The target is futalosine hydrolase from a Chitinophagaceae bacterium, an enzyme of the futalosine route to menaquinone. The sequence used here may be one domain of the protein.

Target sequence: MNILLVSATEFEIAPFRDHFINNPGEYPGISLTFLKTGVGLVATAIRLTKELSVSNPELLIQAGIAGTFDNNTQLGTVYRVNRDRIADLGVEEEGTWKDVFDLNLADQDAPPFLNGWLNENDSVKFFAGIPSASAISVNEITTRRERIQQLVAAYDPVLESMEGAAFHEVAMEFRLPFVQIRAVSNYIGERNKANWKMKDAINNLNEALKTEIALIASGQKDKI

The binder is a small protein of 63 residues, built from strands with a helix at its C-terminal end.

Starting binder sequence: MVFEDKDGDKLVYDEAKGLIRIISKDGDLLMEIVQDDGVIRVIRHKNFKISSELYKIIMEILS

Predicted complex (target, then binder):
Amino acid sequence: MNILLVSATEFEIAPFRDHFINNPGEYPGISLTFLKTGVGLVATAIRLTKELSVSNPELLIQAGIAGTFDNNTQLGTVYRVNRDRIADLGVEEEGTWKDVFDLNLADQDAPPFLNGWLNENDSVKFFAGIPSASAISVNEITTRRERIQQLVAAYDPVLESMEGAAFHEVAMEFRLPFVQIRAVSNYIGERNKANWKMKDAINNLNEALKTEIALIASGQKDKI
Amino acid sequence: MVFEDKDGDKLVYDEAKGLIRIISKDGDLLMEIVQDDGVIRVIRHKNFKISSELYKIIMEILS
């Protein structure tokens, strides 16, 4: 099975990458391509499209960290993202946020969109042992209390990343099976990075990758 | 570059292609790693256990 593992940065997936290279016997029948896209929606869309134009993976996995809007979520929790959208493509007028779909500059139901959302592929059954959550994607990390309230009211998101919507949109355009996973590093609005759990988030993310890729490898062995 | 570990397994690095090959003492191609422009492809041809010597060299090349 040929898998494309996509991340914004090397450090987010380096523990799993190094483990995979050092333990080839644990992953029979698995080939991995590690794509570092850089941070952000544009970098993700460009680099992923370029790679998919020259390769033919059977499964796309995006892995990274995220902030959460849910103060009840334990930092370090790994989620499967069940839907994503760009949350900062639009206009704010007198405190009212309107996105490109509200403005009729795009069709919220033109494929791959459904009600403005880029939904997960229902046929993909990977990472079933971890909880799912909705996410939004932004070019500007959300910090202001008023903006947090606008985004919660508009989209009821659990997670925020800078890449997820681009990954979903490109994967759906190429009609490839895909899954996005995110480990929670911080609460949205917290700017004191001493309160972030970056180390725990990266560790838990990479443990989830080790576990699931091994399960995928086991399923491929059973087909022989 | 060519490096042979204590078990006779070899690492062959073609820097121009960004290609690392791991070859068994018996001449079998075990694994290929291709690094190019933010992409690392890991192609495993056979199951094997990599030595710490070869692993350290791979990590230095990929860094």

The site on the target combines an exposed strand, Ile30 to Lys36, with helical segments on either side of it. Phe20, Ile21, Pro24, Leu32 and Phe34 give it a greasy character. Charge sits around this surface: Arg17, Lys36, Arg47 and Lys50 are positive, Asp18 and Glu51 negative. Asn22 and Asn23 add polar groups near Pro24.

Both the structures and the outcomes below are computed, judged from predicted models of the interface; nothing is measured. Each variant is compared with the parent sequence, meaning the best design up to that point.

## Variant 1: V39K

The substitution is on the binder's fifth strand. Val39 makes only light contact with the target's Thr33, Phe34, Leu35 and Glu51. With lysine here, predicted binding is reduced, and the parent sequence stays as it is. Lys39 does lie against Thr33, Leu35 and Glu51 and forms a salt bridge with Glu51. However, the binder's Arg41 loses its own salt bridge to that same glutamate, and Ile40 loses its packing on Phe34. The likely reason is competition: two positive side chains share one negative partner, so little charge pairing is gained.

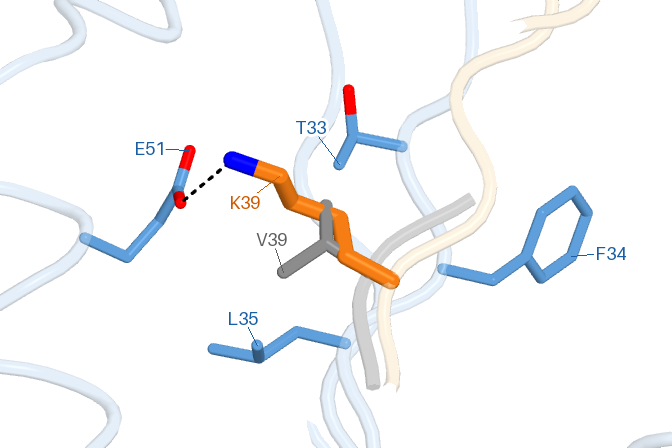
Close-up of V39K, old side chain gray, new one orange and target residues Thr33, Phe34, Leu35 and Glu51 blue. Each close-up shows one of several predicted models, with close polar atoms joined by dashes; the discussion ignores those that don't recur across predictions.

## Variant 2: I40F

Ile40, next along the same strand, packs on the target's Phe34 and pairs with it backbone to backbone. Predicted binding is reduced by the phenylalanine, which is not kept. Phe40 retains the backbone pairing and reaches further, touching Arg17 and Ile21 as well as Phe34. Meanwhile the binder's Val42 loses its packing on Ile21 and Phe34. A plausible reading is that the larger ring takes up space that Val42 had been using, so contact is moved more than added.

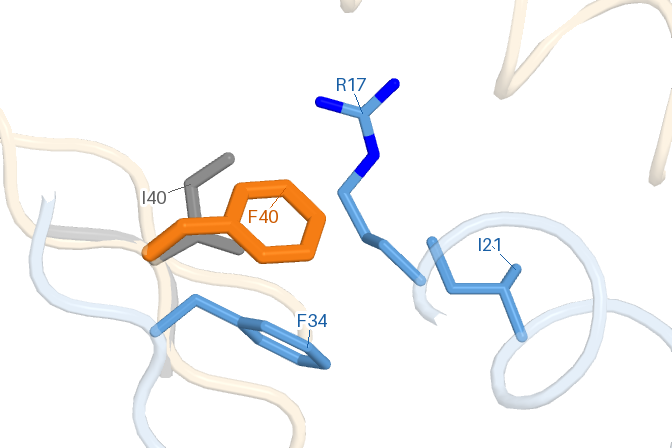
Close-up of I40F with target residues Arg17, Ile21 and Phe34.

## Variant 3: F48L

Phe48 lies in the loop between the binder's last strand and its helix, with its ring against the target's Pro24. Shortening it to leucine leaves predicted binding reduced, so Phe48 remains in the parent sequence. Leu48 only grazes Pro24, and nearby Ile50 no longer packs on Asn22. The inference is that a flat aromatic ring covers a proline better than a smaller, branched side chain does.

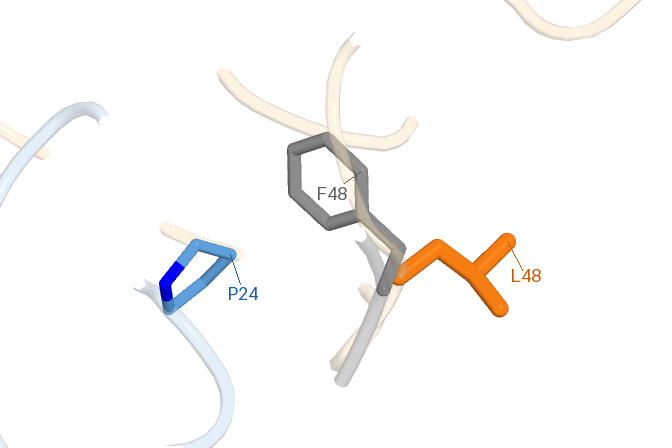
Close-up of F48L with target residue Pro24.

## Variant 4: L62T

Leu62 is near the end of the binder's helix, lightly touching the target's Ile21. For the threonine variant, predicted binding is reduced, and the substitution is dropped. Thr62 leaves Ile21 and comes only loosely near the target's Glu10. Threonine is smaller and more polar than leucine, which probably makes it a poorer neighbor for a greasy isoleucine.

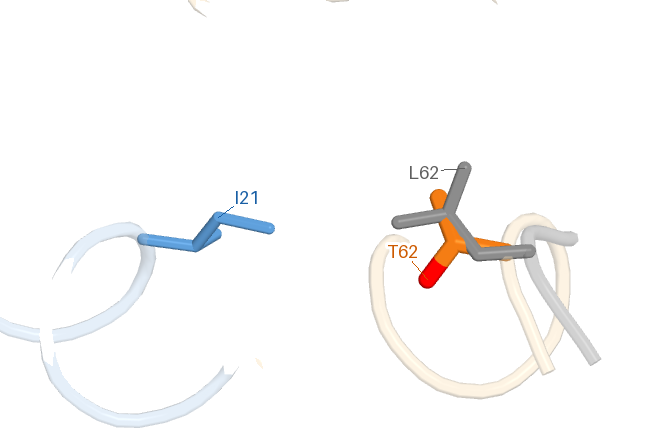
Close-up of L62T with target residue Ile21.

## Variant 5: M31L and G38D

Two substitutions are made together. Met31, on the fourth strand, sits loosely beside the target's Ile21; Gly38, in a loop, pairs backbone to backbone with Lys36. The outcome for the pair is reduced predicted binding, and neither is carried forward. Asp38 keeps the backbone pairing, packs on Lys36 and forms a salt bridge with Arg47, but the binder's Asp37 loses its salt bridge to that arginine. Leu31 has no lasting contact with the target. The new acid seems to replace an existing charge pair instead of adding one, though the separate effects of the two substitutions cannot be told apart.

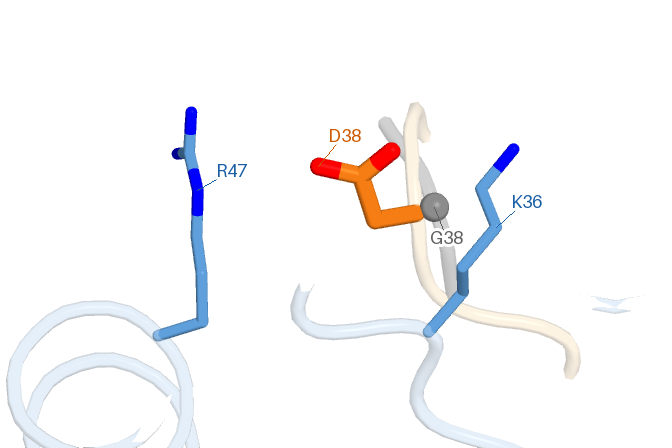
Close-up of G38D with target residues Lys36 and Arg47.

## Variant 6: R44A

Arg44, on the fifth strand, packs on the target's Pro24 and Pro28, and its side chain hydrogen-bonds to the backbone of Pro24 and Tyr27. Cutting it back to alanine leaves predicted binding essentially unchanged, and the parent sequence keeps its arginine. Ala44 touches only Pro24. Elsewhere the binder's Met31 now packs on Ile21 and Pro24, and Asn47 on Gly25, while Met59 lets go of Asp18. The small nonpolar residue may let neighbors settle closer, roughly offsetting the lost hydrogen bonds.

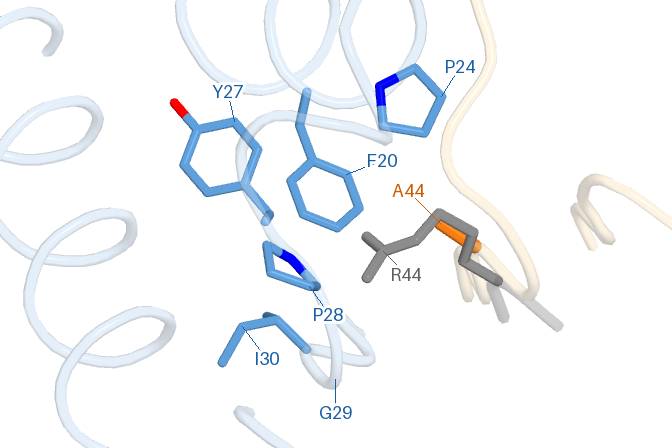
Close-up of R44A with target residues Phe20, Pro24, Tyr27, Pro28, Gly29 and Ile30.

## Variant 7: I33K and V42Q

Both substitutions fall on strands facing the target. Ile33 packs on Ile21, and Val42 packs on Phe20, Ile21 and Phe34 while pairing backbone to backbone with Leu32. Predicted binding is strongly reduced when lysine and glutamine replace them, and both are discarded. The model no longer places the binder dependably on the target, so no new contacts can be read. A charged and a polar side chain facing a greasy patch would be expected to cost a great deal, but the two changes are not tested apart.

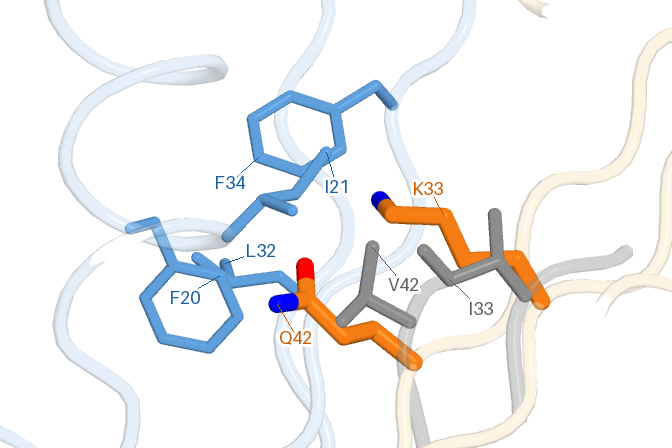
Close-up of V42Q and I33K, with the variant laid onto the earlier design's pose, and target residues Phe20, Ile21, Leu32 and Phe34.

## Variant 8: I50V

Ile50 is in the loop just before the helix, packed on the target's Asn22. Trimming it to valine gives reduced predicted binding, and isoleucine stays. Val50 still packs on Asn22 and also touches Pro24. The contacts therefore do not explain the loss.

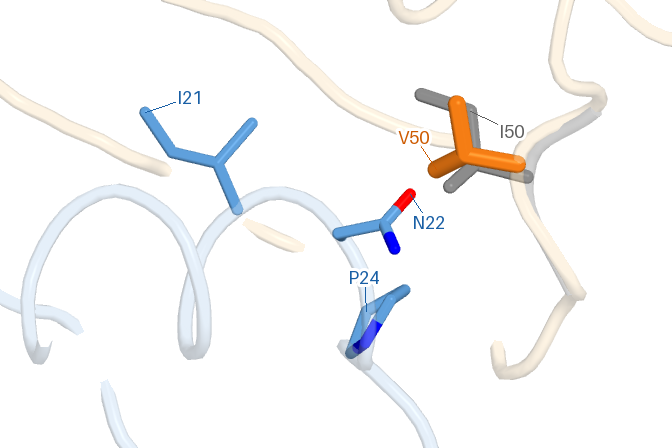
Close-up of I50V with target residues Ile21, Asn22 and Pro24.

## Variant 9: I50Q and Y55F

The same loop position changes again, this time together with one on the helix. In the parent sequence, Ile50 and Tyr55 both pack on the target's Asn22. Predicted binding is improved, and both substitutions are carried forward into a new parent sequence. The side chain of Gln50 hydrogen-bonds to the backbone of Ile21 and packs on Asn22 and Pro24. Phe55 packs on Asp18, Ile21 and Asn22, and the binder's Met31 now reaches Pro24. A polar amide suits exposed backbone, and a plain aromatic ring suits Ile21, but the gain belongs to the pair and cannot be divided between them.

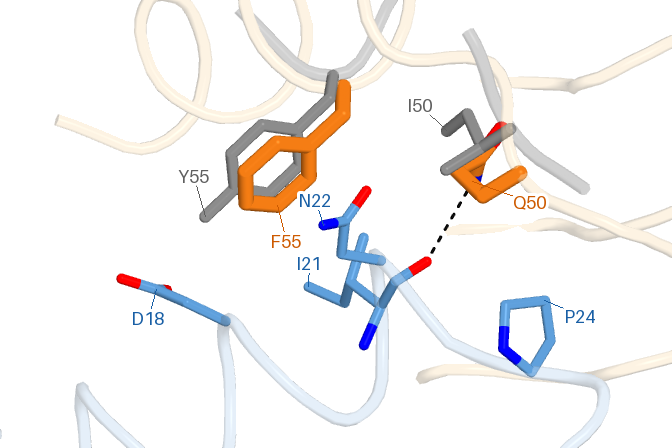
Close-up of I50Q and Y55F with target residues Asp18, Ile21, Asn22 and Pro24.

## Variant 10: V34L

Val34 is on the fourth strand and has no lasting contact with the target. Leucine in its place leaves predicted binding about where it was, and the parent sequence is not altered. Leu34 makes no lasting contact either. One nonpolar residue replaces another away from the interface, so little change is to be expected.

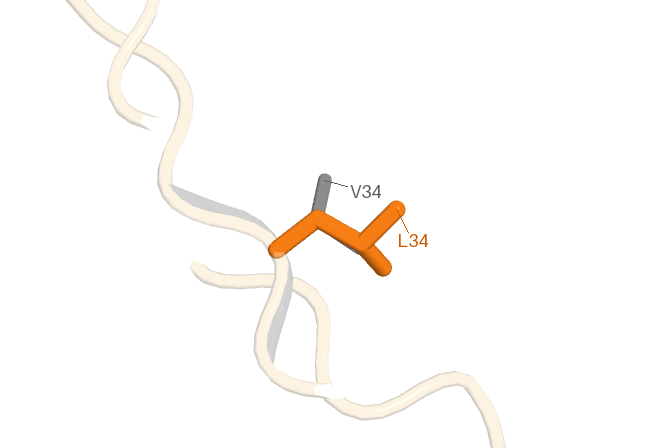
Close-up of V34L, where no target residue is close enough to be drawn.

## Variant 11: D37F

Asp37 sits in the loop between the fourth and fifth strands. Its backbone hydrogen-bonds to the target's Arg47, and its acid group forms salt bridges with Arg47 and Lys50. Despite the removal of that charge, predicted binding is nearly unchanged; the aspartate is retained. Phe37 keeps the backbone hydrogen bond and loses both salt bridges. This suggests that the charge pairs add little on balance here.

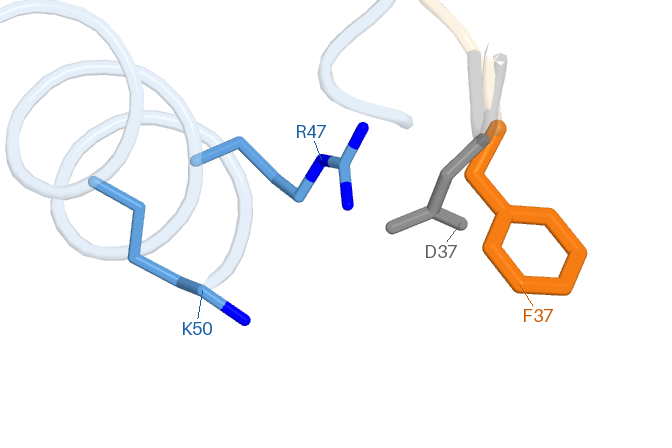
Close-up of D37F with target residues Arg47 and Lys50.

## Variant 12: F48I

In the current parent sequence, Phe48 packs on the target's Pro24 and pairs backbone to backbone with Gly25. Isoleucine at this loop position leaves predicted binding strongly reduced, and it is rejected. Ile48 still packs on Pro24, but the pairing with Gly25 is gone. The disturbance spreads: Arg44 loses Pro28, Gln50 loses its hydrogen bond to Ile21, and Met59 loses its packing on Ile21. As with leucine earlier, a likely cause is the loss of the broad aromatic ring.

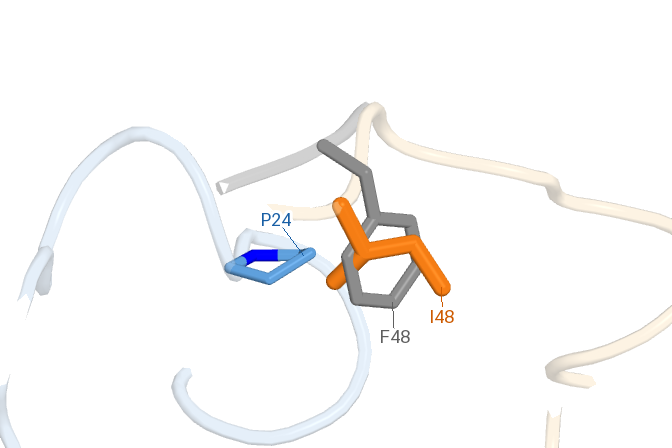
Close-up of F48I with target residue Pro24.

## Variant 13: R41K and L62R

Arg41, on the fifth strand, packs on the target's Thr33 and forms a salt bridge with Glu51. Leu62, on the helix, lightly touches Ile21. Changing both at once gives strongly reduced predicted binding, and the parent sequence stands. Lys41 reproduces both of the arginine's contacts. Arg62 packs on Arg17 and Ile21 and forms a salt bridge with Asp18, but it also brings its positive charge close to that of Arg17. Met31, Arg44 and Phe55 each lose a contact, with Pro24, Pro28 and Asp18 respectively. Repulsion between the two arginines may contribute, although the test does not separate the substitutions.

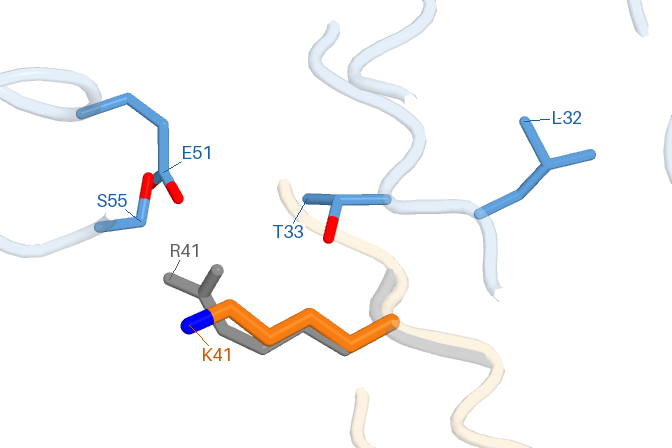
Close-up of R41K with target residues Leu32, Thr33, Glu51 and Ser55.

## Variant 14: I58Y

Ile58 packs on the target's Ile21 from the binder's helix. The tyrosine variant shows reduced predicted binding, so isoleucine stays. Tyr58 still packs on Ile21, and its side chain hydrogen-bonds to that residue's backbone. Arg44 and Asn47 also gain hydrogen bonds, to the backbone of Ile30 and Gly29. Against this, Met31 loses Pro24, Ile33 loses Ile21, and Gln50 loses its hydrogen bond to Ile21. The bulkier side chain probably crowds its neighbors around Ile21.

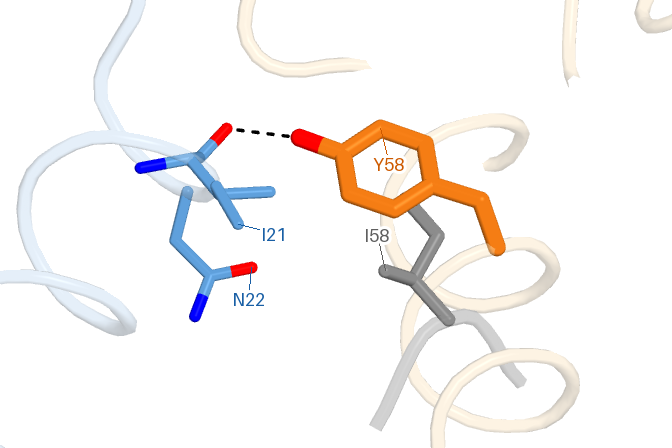
Close-up of I58Y with target residues Ile21 and Asn22.

## Variant 15: R44L

Position 44 is revisited in the newer parent sequence, where Arg44 again packs on the target's Pro24 and Pro28 and hydrogen-bonds to the backbone of Pro24 and Tyr27. Predicted binding is improved with leucine, which is carried forward. Leu44 packs on Pro24, its backbone hydrogen-bonds to Ser31, and the binder's Met31 now packs on Ile21. A nonpolar side chain probably suits the greasy surroundings of Pro24 better than a charged one.

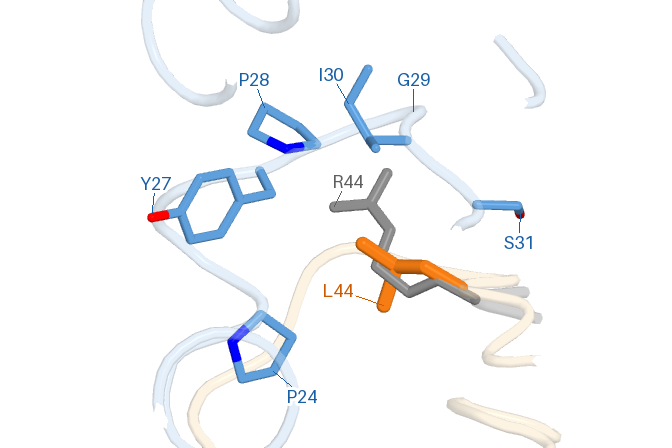
Close-up of R44L with target residues Pro24, Tyr27, Pro28, Gly29, Ile30 and Ser31.

## Variant 16: R41Q

Arg41 is now changed by itself. It packs on the target's Thr33 and holds a salt bridge with Glu51. Replacing it with glutamine means reduced predicted binding, and the arginine is kept. Gln41 makes only faint contact with Leu32 and Thr33. Glutamine has no charge, so it cannot form the salt bridge with Glu51, which is the likely reason for the loss.

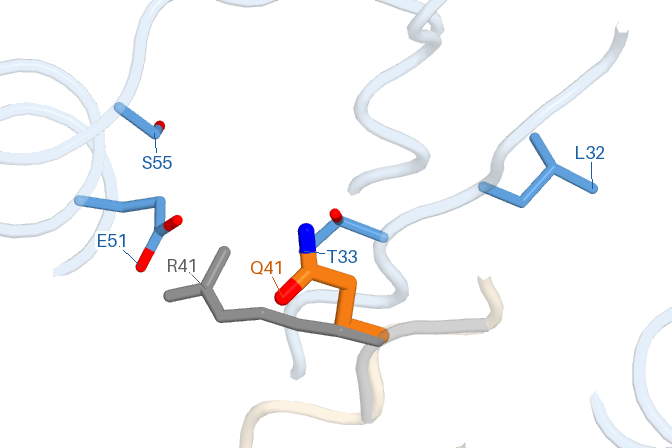
Close-up of R41Q with target residues Leu32, Thr33, Glu51 and Ser55.

## Variant 17: F55M

Phe55, on the helix, packs on the target's Asp18, Ile21 and Asn22. Methionine here gives strongly reduced predicted binding, and the parent sequence is left alone. Met55 still touches Ile21 and Asn22 but not Asp18. Around it, Met31 and Ile33 both lose their packing on Ile21, and Gln50 loses its hydrogen bond there. A flexible chain probably fills this spot less firmly than a rigid aromatic ring.

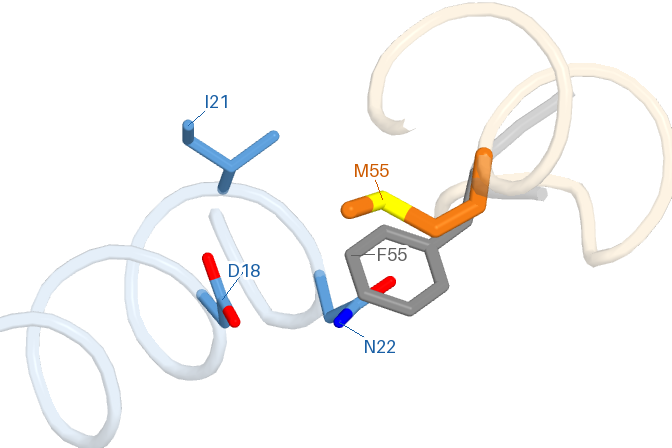
Close-up of F55M with target residues Asp18, Ile21 and Asn22.

## Variant 18: L44P

Leu44 packs on the target's Pro24, and its backbone hydrogen-bonds to Ser31. With proline at this strand position, predicted binding is improved again, and the substitution enters the parent sequence. Pro44 packs on both Phe20 and Pro24, while the hydrogen bond to Ser31 is lost. In the neighboring loop, the binder's Lys49 gains a hydrogen bond to Asn23, and Gln50 pairs backbone to backbone with Asn22. Ile40 loses its packing on Phe34, and Gln50 its packing on Pro24. Proline's compact, nonpolar ring plausibly suits Phe20 and Pro24.

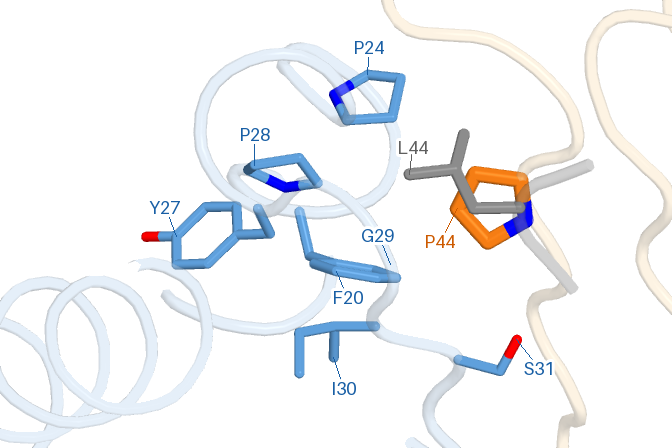
Close-up of L44P with target residues Phe20, Pro24, Tyr27, Pro28, Gly29, Ile30 and Ser31.

## The best design

This last variant is the best of the series. It differs from the starting binder by I50Q, Y55F and, at position 44, arginine replaced by proline by way of leucine. Its predicted binding is greatly improved over the start.

Final binder sequence: MVFEDKDGDKLVYDEAKGLIRIISKDGDLLMEIVQDDGVIRVIPHKNFKQSSELFKIIMEILS

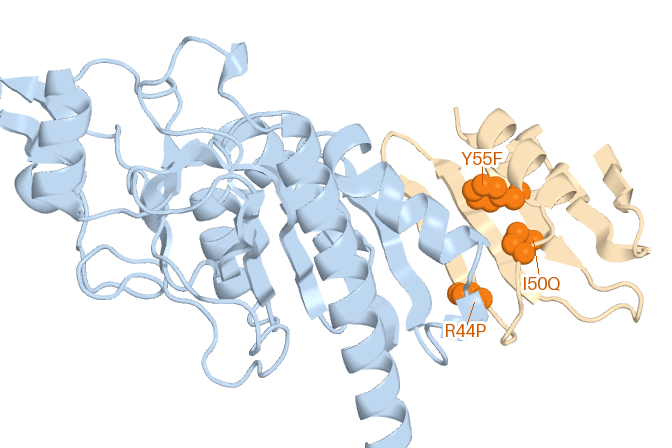
The whole final complex, target pale blue and binder pale orange, with the side chains that differ from the start as orange spheres.

## What this target wants from a binder

The predictions favor a nonpolar core around the target's Ile21, Phe20 and Phe34. Ile33, Val42 and Ile58 supply it on the binder, with Met31 and Met59 alongside. Putting polar groups at 33 and 42 together is strongly unfavorable. Extra bulk does not help either: larger aromatic residues at 40 and 58 form new contacts but disturb old ones.

Aromatic rings are favored at two places. Position 48 prefers phenylalanine against Pro24, since both leucine and isoleucine do worse. Position 55 prefers phenylalanine to methionine; its advantage over tyrosine is less certain, because that change came together with I50Q. Glutamine at 50 is likewise supported only as part of that pair, though its hydrogen bond to the backbone of Ile21 makes chemical sense.

Position 44 favors a nonpolar residue near Pro24. Leucine improves on arginine, and proline improves on leucine. Alanine merely matches arginine, but it was tried in an earlier parent sequence, so it is not directly comparable.

Charge needs selective use. Arg41 opposite Glu51 appears worth keeping, while a second positive residue at 39 competes for the same partner. The acid at 37 seems dispensable. At 62, near the end of the helix, leucine is favored over threonine; arginine there is doubtful, having been tested only alongside R41K. Finally, the backbone pairing of Gly38, Ile40 and Val42 with the target's exposed strand runs through the best design and is a sensible frame to preserve.